# Shaping an antibody against a Streptomyces GAF domain-containing protein

An arginine projects from a target helix, with a glutamate four residues away on either side. What should an antibody offer such a mixture of charges? The target is a GAF domain-containing protein from Streptomyces, and the binder is an antibody Fv.

Target: MRLLGRSGDGAAAEDFGFLGLLLAGDRDIAGFVERTIGQVVAYDERRGTDLLRTLDAYFTCGMSPARTKDELHVHVNTVAQRLERVGRLLGEDWQSPARALEIQLALRLHRLSAPPRH

Starting design: VH: QVQLKQSGAELVRPGASVKLSCKASGYTFTTYSINWLKKRPGQGLEWIARINLSLGVIYYNENFKDKATLTAEKSSSNVYMQLSSLTSEDSAVYFCARLQSLRGGGNTGALAVWGTGTTVTVSS VL: DIVMTQSQKFMSTSGGDRVSITCKTSQNVEDELAWFQQKPGQSPKLLIYSASNRYTGVSDRFTGSGSGTEFIFTISYAQSEDLADYFCHQREGVVSTFGAGTKLELK

A model of the two together, with the target as the first chain:
Amino acid sequence: MRLLGRSGDGAAAEDFGFLGLLLAGDRDIAGFVERTIGQVVAYDERRGTDLLRTLDAYFTCGMSPARTKDELHVHVNTVAQRLERVGRLLGEDWQSPARALEIQLALRLHRLSAPPRH
Amino acid sequence: QVQLKQSGAELVRPGASVKLSCKASGYTFTTYSINWLKKRPGQGLEWIARINLSLGVIYYNENFKDKATLTAEKSSSNVYMQLSSLTSEDSAVYFCARLQSLRGGGNTGALAVWGTGTTVTVSS
Amino acid sequence: DIVMTQSQKFMSTSGGDRVSITCKTSQNVEDELAWFQQKPGQSPKLLIYSASNRYTGVSDRFTGSGSGTEFIFTISYAQSEDLADYFCHQREGVVSTFGAGTKLELK
């Protein structure tokens, strides 16, 4: 089966979740994740920060810094500063609907492809 | 076309307050932060504050936290800076500036979009 | 705050020569450094971002180099239109800071 309208907008991914990406015949999942959130991953490794964890919690908490600080047990100013750094790394438009969808997908794929740490 | 239009020159007395405006056009107003900067003759630029409209936060330079107050009016795409308790040290040109998203290098933006500046003169 | 030091307040050119301006930072800013030009009565203009990338429309006579704490801005063949103030800017910290500037003058 060839998915006719999959190119360009995430409709295929939304229709099938992660199965849509696997069914498309393009299996560069690592490349997509690297292009989408790779700068955040690299920054965390370089600086010993928790930007990626903060970004993931932010989306899980409905894009609410107040709920995010409670989930992470940090001050709300810390959440805000981390998310502003995310914007500098990914582009300030990272919360636009299209960008946010891509980032959330990349975060999910990143968790699925990462080996267990402990 | 992305533009920042600033309000006109201000002549004010010591001890007064002034409210400067920066009207954004050509983009979705809440997407990008607006920065305010001060330039005195013979001095370097000083960063005053940044309003991040998407996160709803404002960052102030400690040296300006008691001098400047930023607000925004989303319906008109305006950012305002109020300067209080003016002295001769506040006489300067004040700029608003916005990032341009560049998506290259380790930093995906730089202050490429500037207003034309507002001259504030505090006369005794 | 991250202190930005441009040790040369003034530089002179007779035209056609190479001019280099140094910016030192008090902390590692990686490559998060930009260079601006400002002429009297005008707004600052971005020339170089991320230490070495030329902004759109900027002449290839302008180059930037360096990383970490020491950065160099170079004009390879100075022209009369290049007479201006030049300053560095960092965005690594929450507080954005600027160098005091270097004024390029005619001899």

That arginine is Arg88, between Glu84 and Glu92. Binder residues carry HC (heavy chain) or LC (light chain), unmarked residues are the target's, and numbering is sequential along each chain. All structures and outcomes here are computed predictions, with no binding measured.

## HC p.Leu99Val and LC p.Arg91Gln

What happens when HC p.Leu99Val shortens a CDR-H3 side chain and LC p.Arg91Gln removes a CDR-L3 charge? Predicted binding is stronger, and both changes are kept. HC Val99 still rests against Glu92, while LC Gln91 retains the backbone hydrogen bond to Arg88 without placing a positive charge beside it. Reduced repulsion is plausible, though neither change is tested alone.

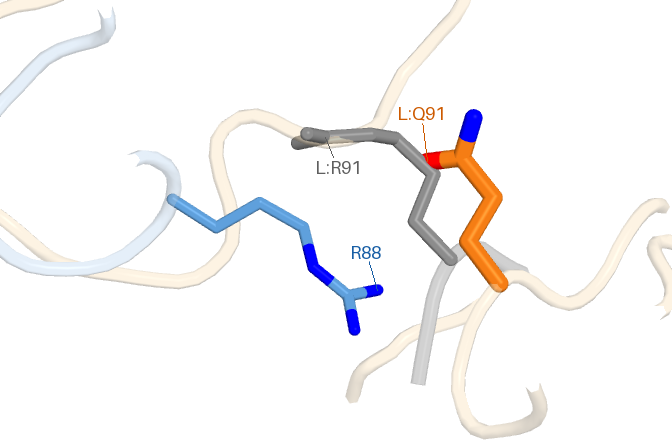
LC p.Arg91Gln beside Arg88, with the old side chain gray, the new orange and target residues blue. The close-ups each come from a single predicted structure, whose polar contacts are dashed; the text follows the consensus of the predictions, so the two can differ.

## LC p.Glu92Phe

How does a ring fare in place of an acid, with LC p.Glu92Phe? Predicted binding is weaker than for the best design so far. The ring lies against Arg47 and the backbone hydrogen bond to Arg85 survives, but salt bridges to both arginines vanish, a likely cost.

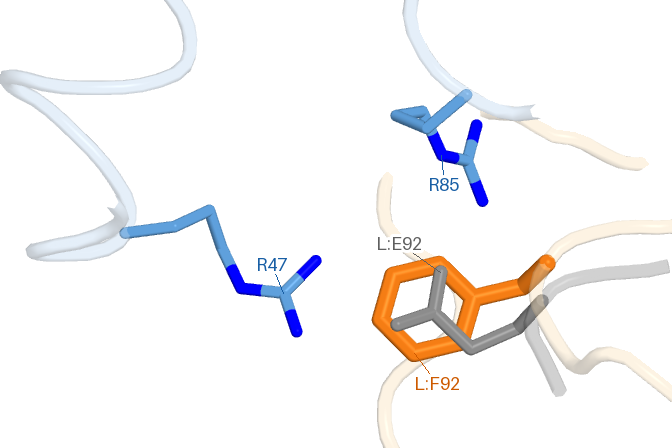
LC p.Glu92Phe with Arg47 and Arg85.

## HC p.Tyr59Asn and HC p.Val99Ile

What about HC p.Tyr59Asn in CDR-H2, together with HC p.Val99Ile? The pair is predicted to destabilize the complex greatly. Packing against Glu84 and Glu92, respectively, nearly disappears, and HC Arg103 loses a salt bridge to Asp93. Either change could be responsible.

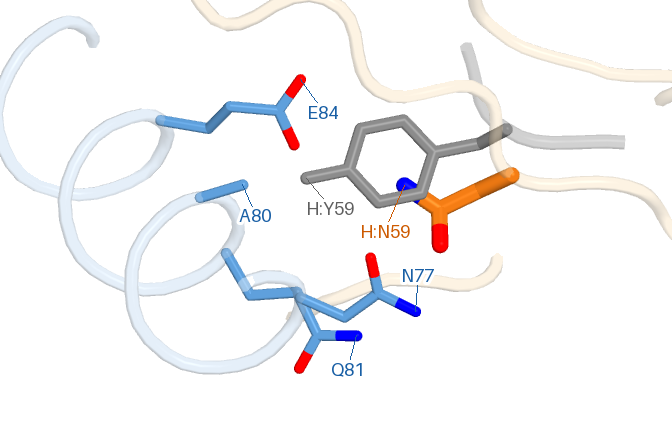
HC p.Tyr59Asn near Gln81 and Glu84.

## HC p.Thr31Gly and HC p.Arg103Phe

Suppose we combine HC p.Thr31Gly in CDR-H1 with HC p.Arg103Phe in CDR-H3? Predicted binding is much weaker. Both old side chains engage Asp93, threonine by packing and arginine by a salt bridge. Glycine only grazes it and phenylalanine finds no steady partner, suggesting that this acid is worth holding.

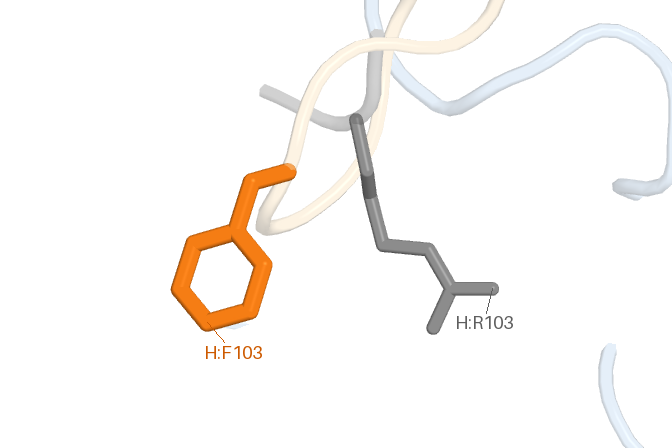
HC p.Arg103Phe, with the old binder overlaid on the new pose and no target residue near enough to draw.

## HC p.Arg50Asn and HC p.Asn107Gln

What do two amides bring, through HC p.Arg50Asn and HC p.Asn107Gln? They are predicted to be strongly deleterious, and the antibody cannot be placed reliably. Beforehand, HC Arg50 forms a salt bridge with Glu84 while HC Asn107 merely brushes Arg88, making the lost charge the likelier, though unproven, cause.

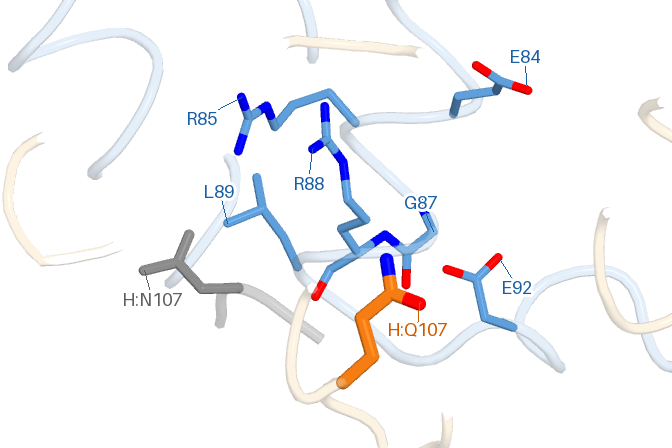
HC p.Asn107Gln, overlaid on the earlier pose, near Gly87 and Arg88.

## HC p.Tyr59Arg, HC p.Thr108Ser and LC p.Glu92Phe

What if LC p.Glu92Phe returns alongside HC p.Tyr59Arg and HC p.Thr108Ser? The trio is predicted to stabilize the complex and is carried forward. HC Arg59 adds a salt bridge to the packing against Glu84, HC Ser108 keeps a hydrogen bond to the Arg88 backbone, and LC Phe92 trades salt bridges for packing against Arg47 and Arg85. Since phenylalanine alone fares worse, the new charge pair may explain the gain, but this trial does not isolate it.

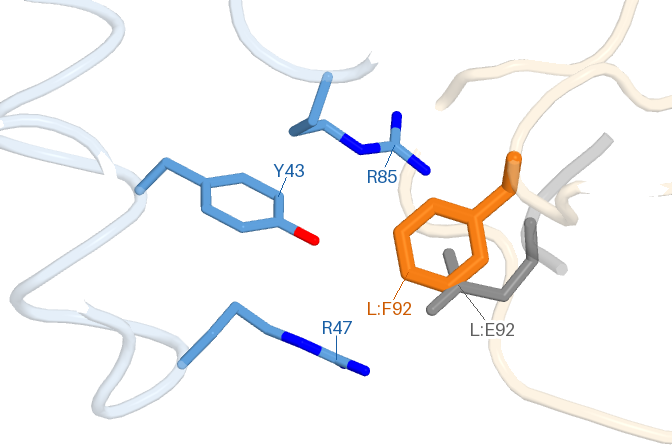
LC p.Glu92Phe among Tyr43, Arg47 and Arg85.

## HC p.Arg59Lys and HC p.Gly109Ser

How do the conservative changes HC p.Arg59Lys and HC p.Gly109Ser compare? Predicted binding is weaker. Lysine keeps the charge yet scarcely reaches Glu84, while HC positions 108 and 109 both lose hydrogen bonds to Arg88. The two effects cannot be separated.

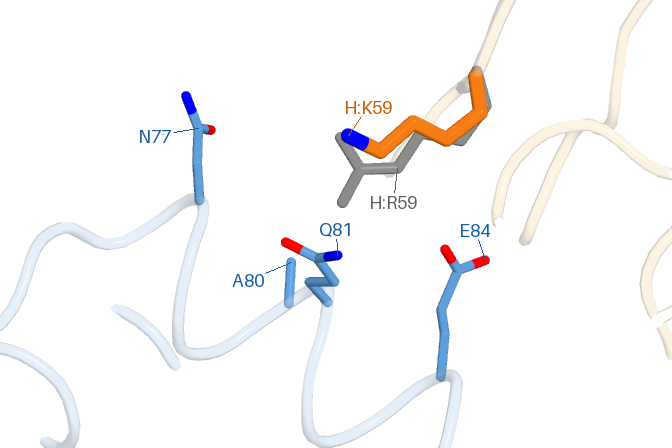
HC p.Arg59Lys near Gln81 and Glu84.

## HC p.Arg59Ala

And HC p.Arg59Ala by itself? Predicted binding is far weaker. The salt bridge and packing with Glu84 disappear, and HC Ser33 loses its hydrogen bonds to Glu92. The long, charged side chain appears to help position the heavy chain.

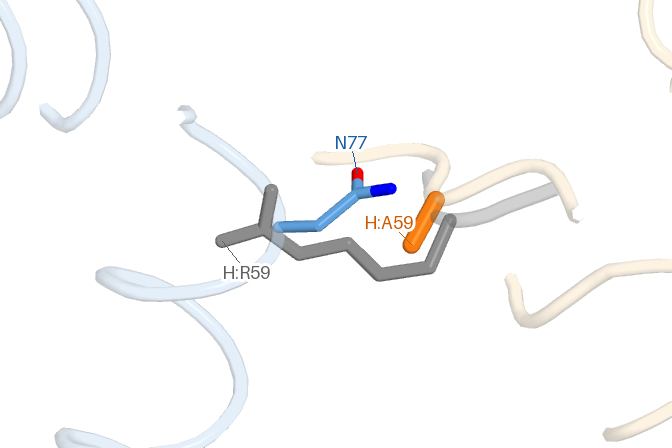
HC p.Arg59Ala near Asn77, with the old binder overlaid on the new pose.

## HC p.Ser33Lys, HC p.Gly109Glu and LC p.Phe92Trp

What comes of enlarging three residues with HC p.Ser33Lys, HC p.Gly109Glu and LC p.Phe92Trp? The set is predicted to be highly deleterious, leaving no dependable binding arrangement. HC Ser33 and HC Gly109 hydrogen-bond to Glu92 and Arg88, respectively, so bigger replacements may crowd these close approaches.

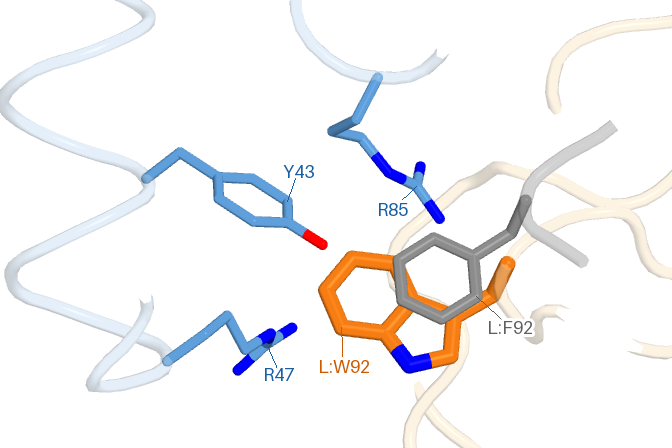
LC p.Phe92Trp with Tyr43, Arg47 and Arg85.

## HC p.Tyr32Leu

Can leucine stand in for tyrosine in CDR-H1, as HC p.Tyr32Leu? This is predicted to destabilize the complex severely, and the antibody's placement becomes uncertain. Tyrosine lies against Glu92, and its flat ring may provide support that a branched side chain cannot.

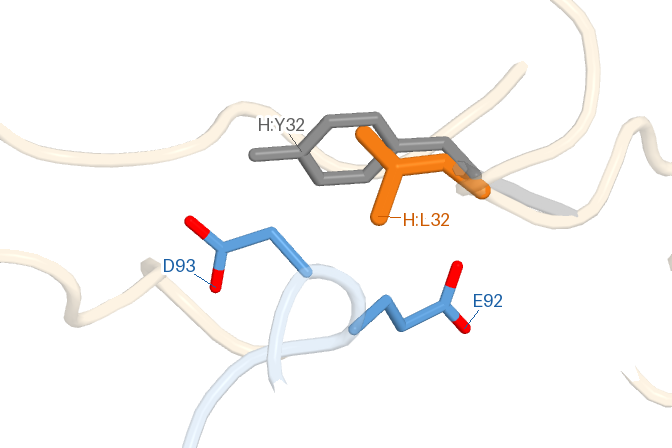
HC p.Tyr32Leu, overlaid on the earlier pose, beside Glu92 and Asp93.

## HC p.Ser108Ile

What follows when HC p.Ser108Ile swaps a hydroxyl for hydrocarbon? The change is predicted to be about neutral, and serine stays. Packing against Arg88 and Leu89 replaces the hydrogen bond to the Arg88 backbone, apparently an even trade.

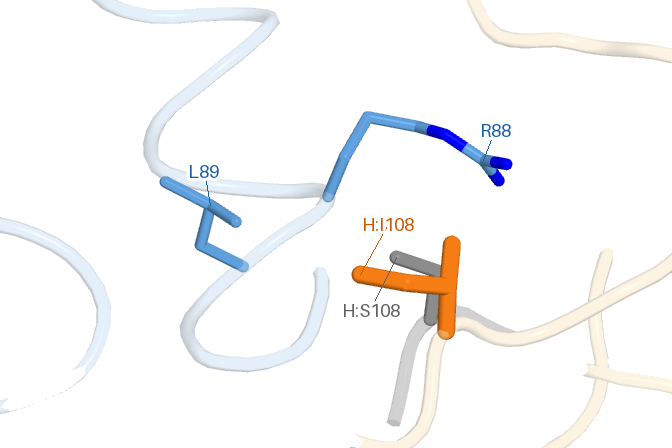
HC p.Ser108Ile beside Arg88 and Leu89.

## LC p.Glu32Asp

Does one methylene matter when LC p.Glu32Asp shortens an acid in CDR-L1? The change is predicted to be beneficial and joins the best design so far. Glutamate forms salt bridges with Arg85 and Arg88, aspartate only with Arg88, so the contacts do not explain the gain.

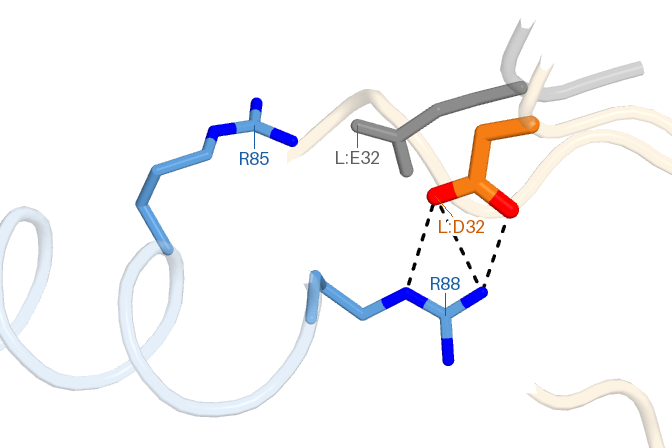
LC p.Glu32Asp with Arg85 and Arg88.

## HC p.Ser33Tyr, HC p.Val99Tyr and LC p.Phe92Leu

What would you expect from HC p.Ser33Tyr, HC p.Val99Tyr and LC p.Phe92Leu? Predicted binding is much weaker, with no trustworthy pose. Both tyrosines replace smaller residues touching Glu92, so crowding is possible, but the ring against Arg47 and Arg85 is also gone.

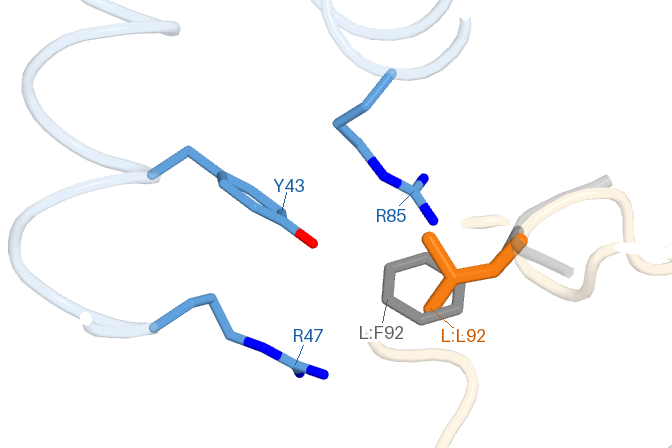
LC p.Phe92Leu, overlaid on the earlier pose, with Tyr43, Arg47 and Arg85.

## HC p.Val57Ala

How about trimming CDR-H2 with HC p.Val57Ala? This is predicted to be strongly deleterious. Valine and alanine alike only skim Ala80 and Glu84, so direct contacts explain little. Nearby HC Leu55 loses its packing against Glu84, hinting that valine supports the loop.

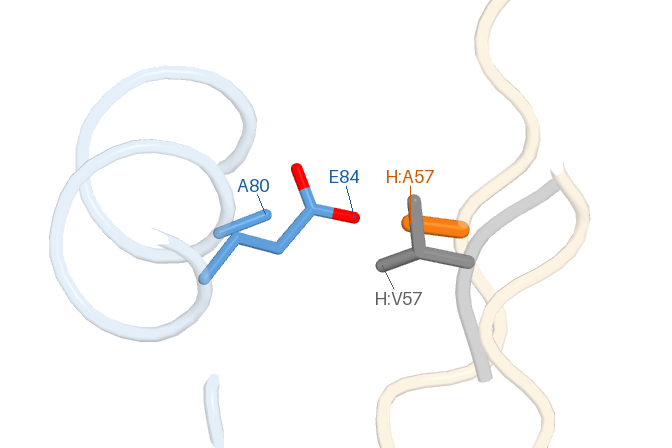
HC p.Val57Ala near Ala80 and Glu84.

## HC p.Ser33Arg

What does a positive charge in CDR-H1 do, through HC p.Ser33Arg? Predicted binding is weaker. Arginine gains salt bridges to Glu84 and Glu92, but gives up serine's side-chain hydrogen bond to Glu92 and approaches Arg88, while HC Leu55 slips off Glu84. Repulsion and bulk probably outweigh the new attractions.

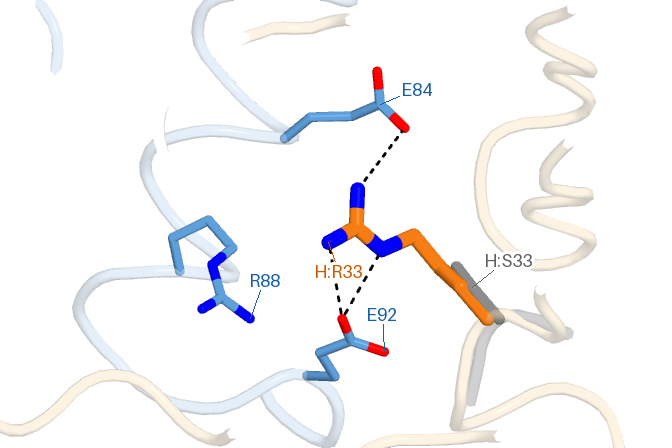
HC p.Ser33Arg among Glu84, Arg88 and Glu92.

## HC p.Val57Ala and LC p.Phe92Tyr

Does HC p.Val57Ala behave differently alongside LC p.Phe92Tyr? Predicted binding is again far weaker. Tyrosine adds a hydrogen bond to Arg47 but loses the packing against Arg85, and HC Leu55 again leaves Glu84. Alanine alone produces a large setback, so tyrosine's own effect remains unknown.

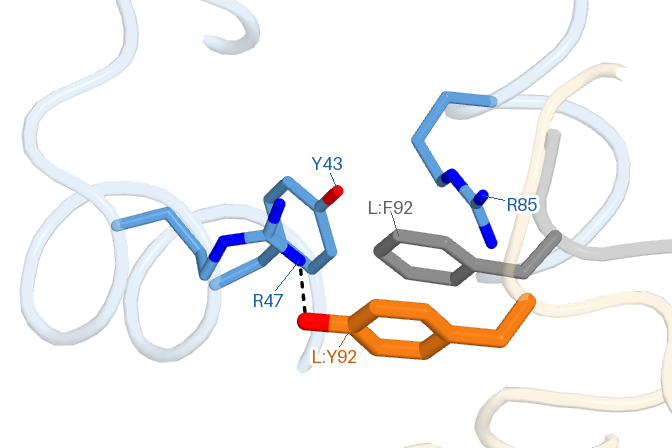
LC p.Phe92Tyr with Tyr43, Arg47 and Arg85.

## What does this target want?

The best design overall combines HC p.Tyr59Arg, HC p.Leu99Val, HC p.Thr108Ser, LC p.Glu32Asp, LC p.Arg91Gln and LC p.Glu92Phe. Its interface is confidently modelled, and predicted binding is far stronger than at the start.

Final design: VH: QVQLKQSGAELVRPGASVKLSCKASGYTFTTYSINWLKKRPGQGLEWIARINLSLGVIRYNENFKDKATLTAEKSSSNVYMQLSSLTSEDSAVYFCARVQSLRGGGNSGALAVWGTGTTVTVSS VL: DIVMTQSQKFMSTSGGDRVSITCKTSQNVEDDLAWFQQKPGQSPKLLIYSASNRYTGVSDRFTGSGSGTEFIFTISYAQSEDLADYFCHQQFGVVSTFGAGTKLELK

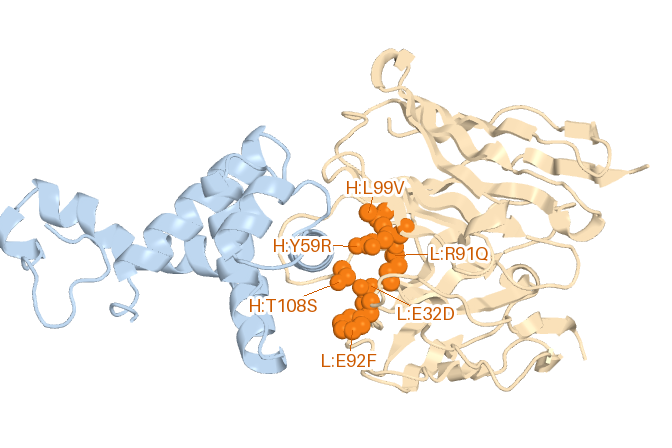
The final complex, with the target pale blue, the binder pale orange and changed side chains as orange spheres.

The predictions favor matching charge locally: HC Arg50 and HC Arg59 against Glu84, and LC Glu30 against Arg46 and Arg47. Around Arg88, they favor the short acid LC Asp32, neutral LC Gln91 and the backbone of HC Gly109, while HC position 108 accepts serine or isoleucine. At Glu92, they favor aromatic HC Tyr32, small, polar HC Ser33 and compact HC Val99. LC Phe92 lies against Arg47 and Arg85, but is favored only in combination.

They disfavor adding positive charge near Arg88, enlarging HC Ser33, replacing HC Tyr32 with leucine, and trimming HC Arg59 or HC Val57, even though that valine hardly meets the target.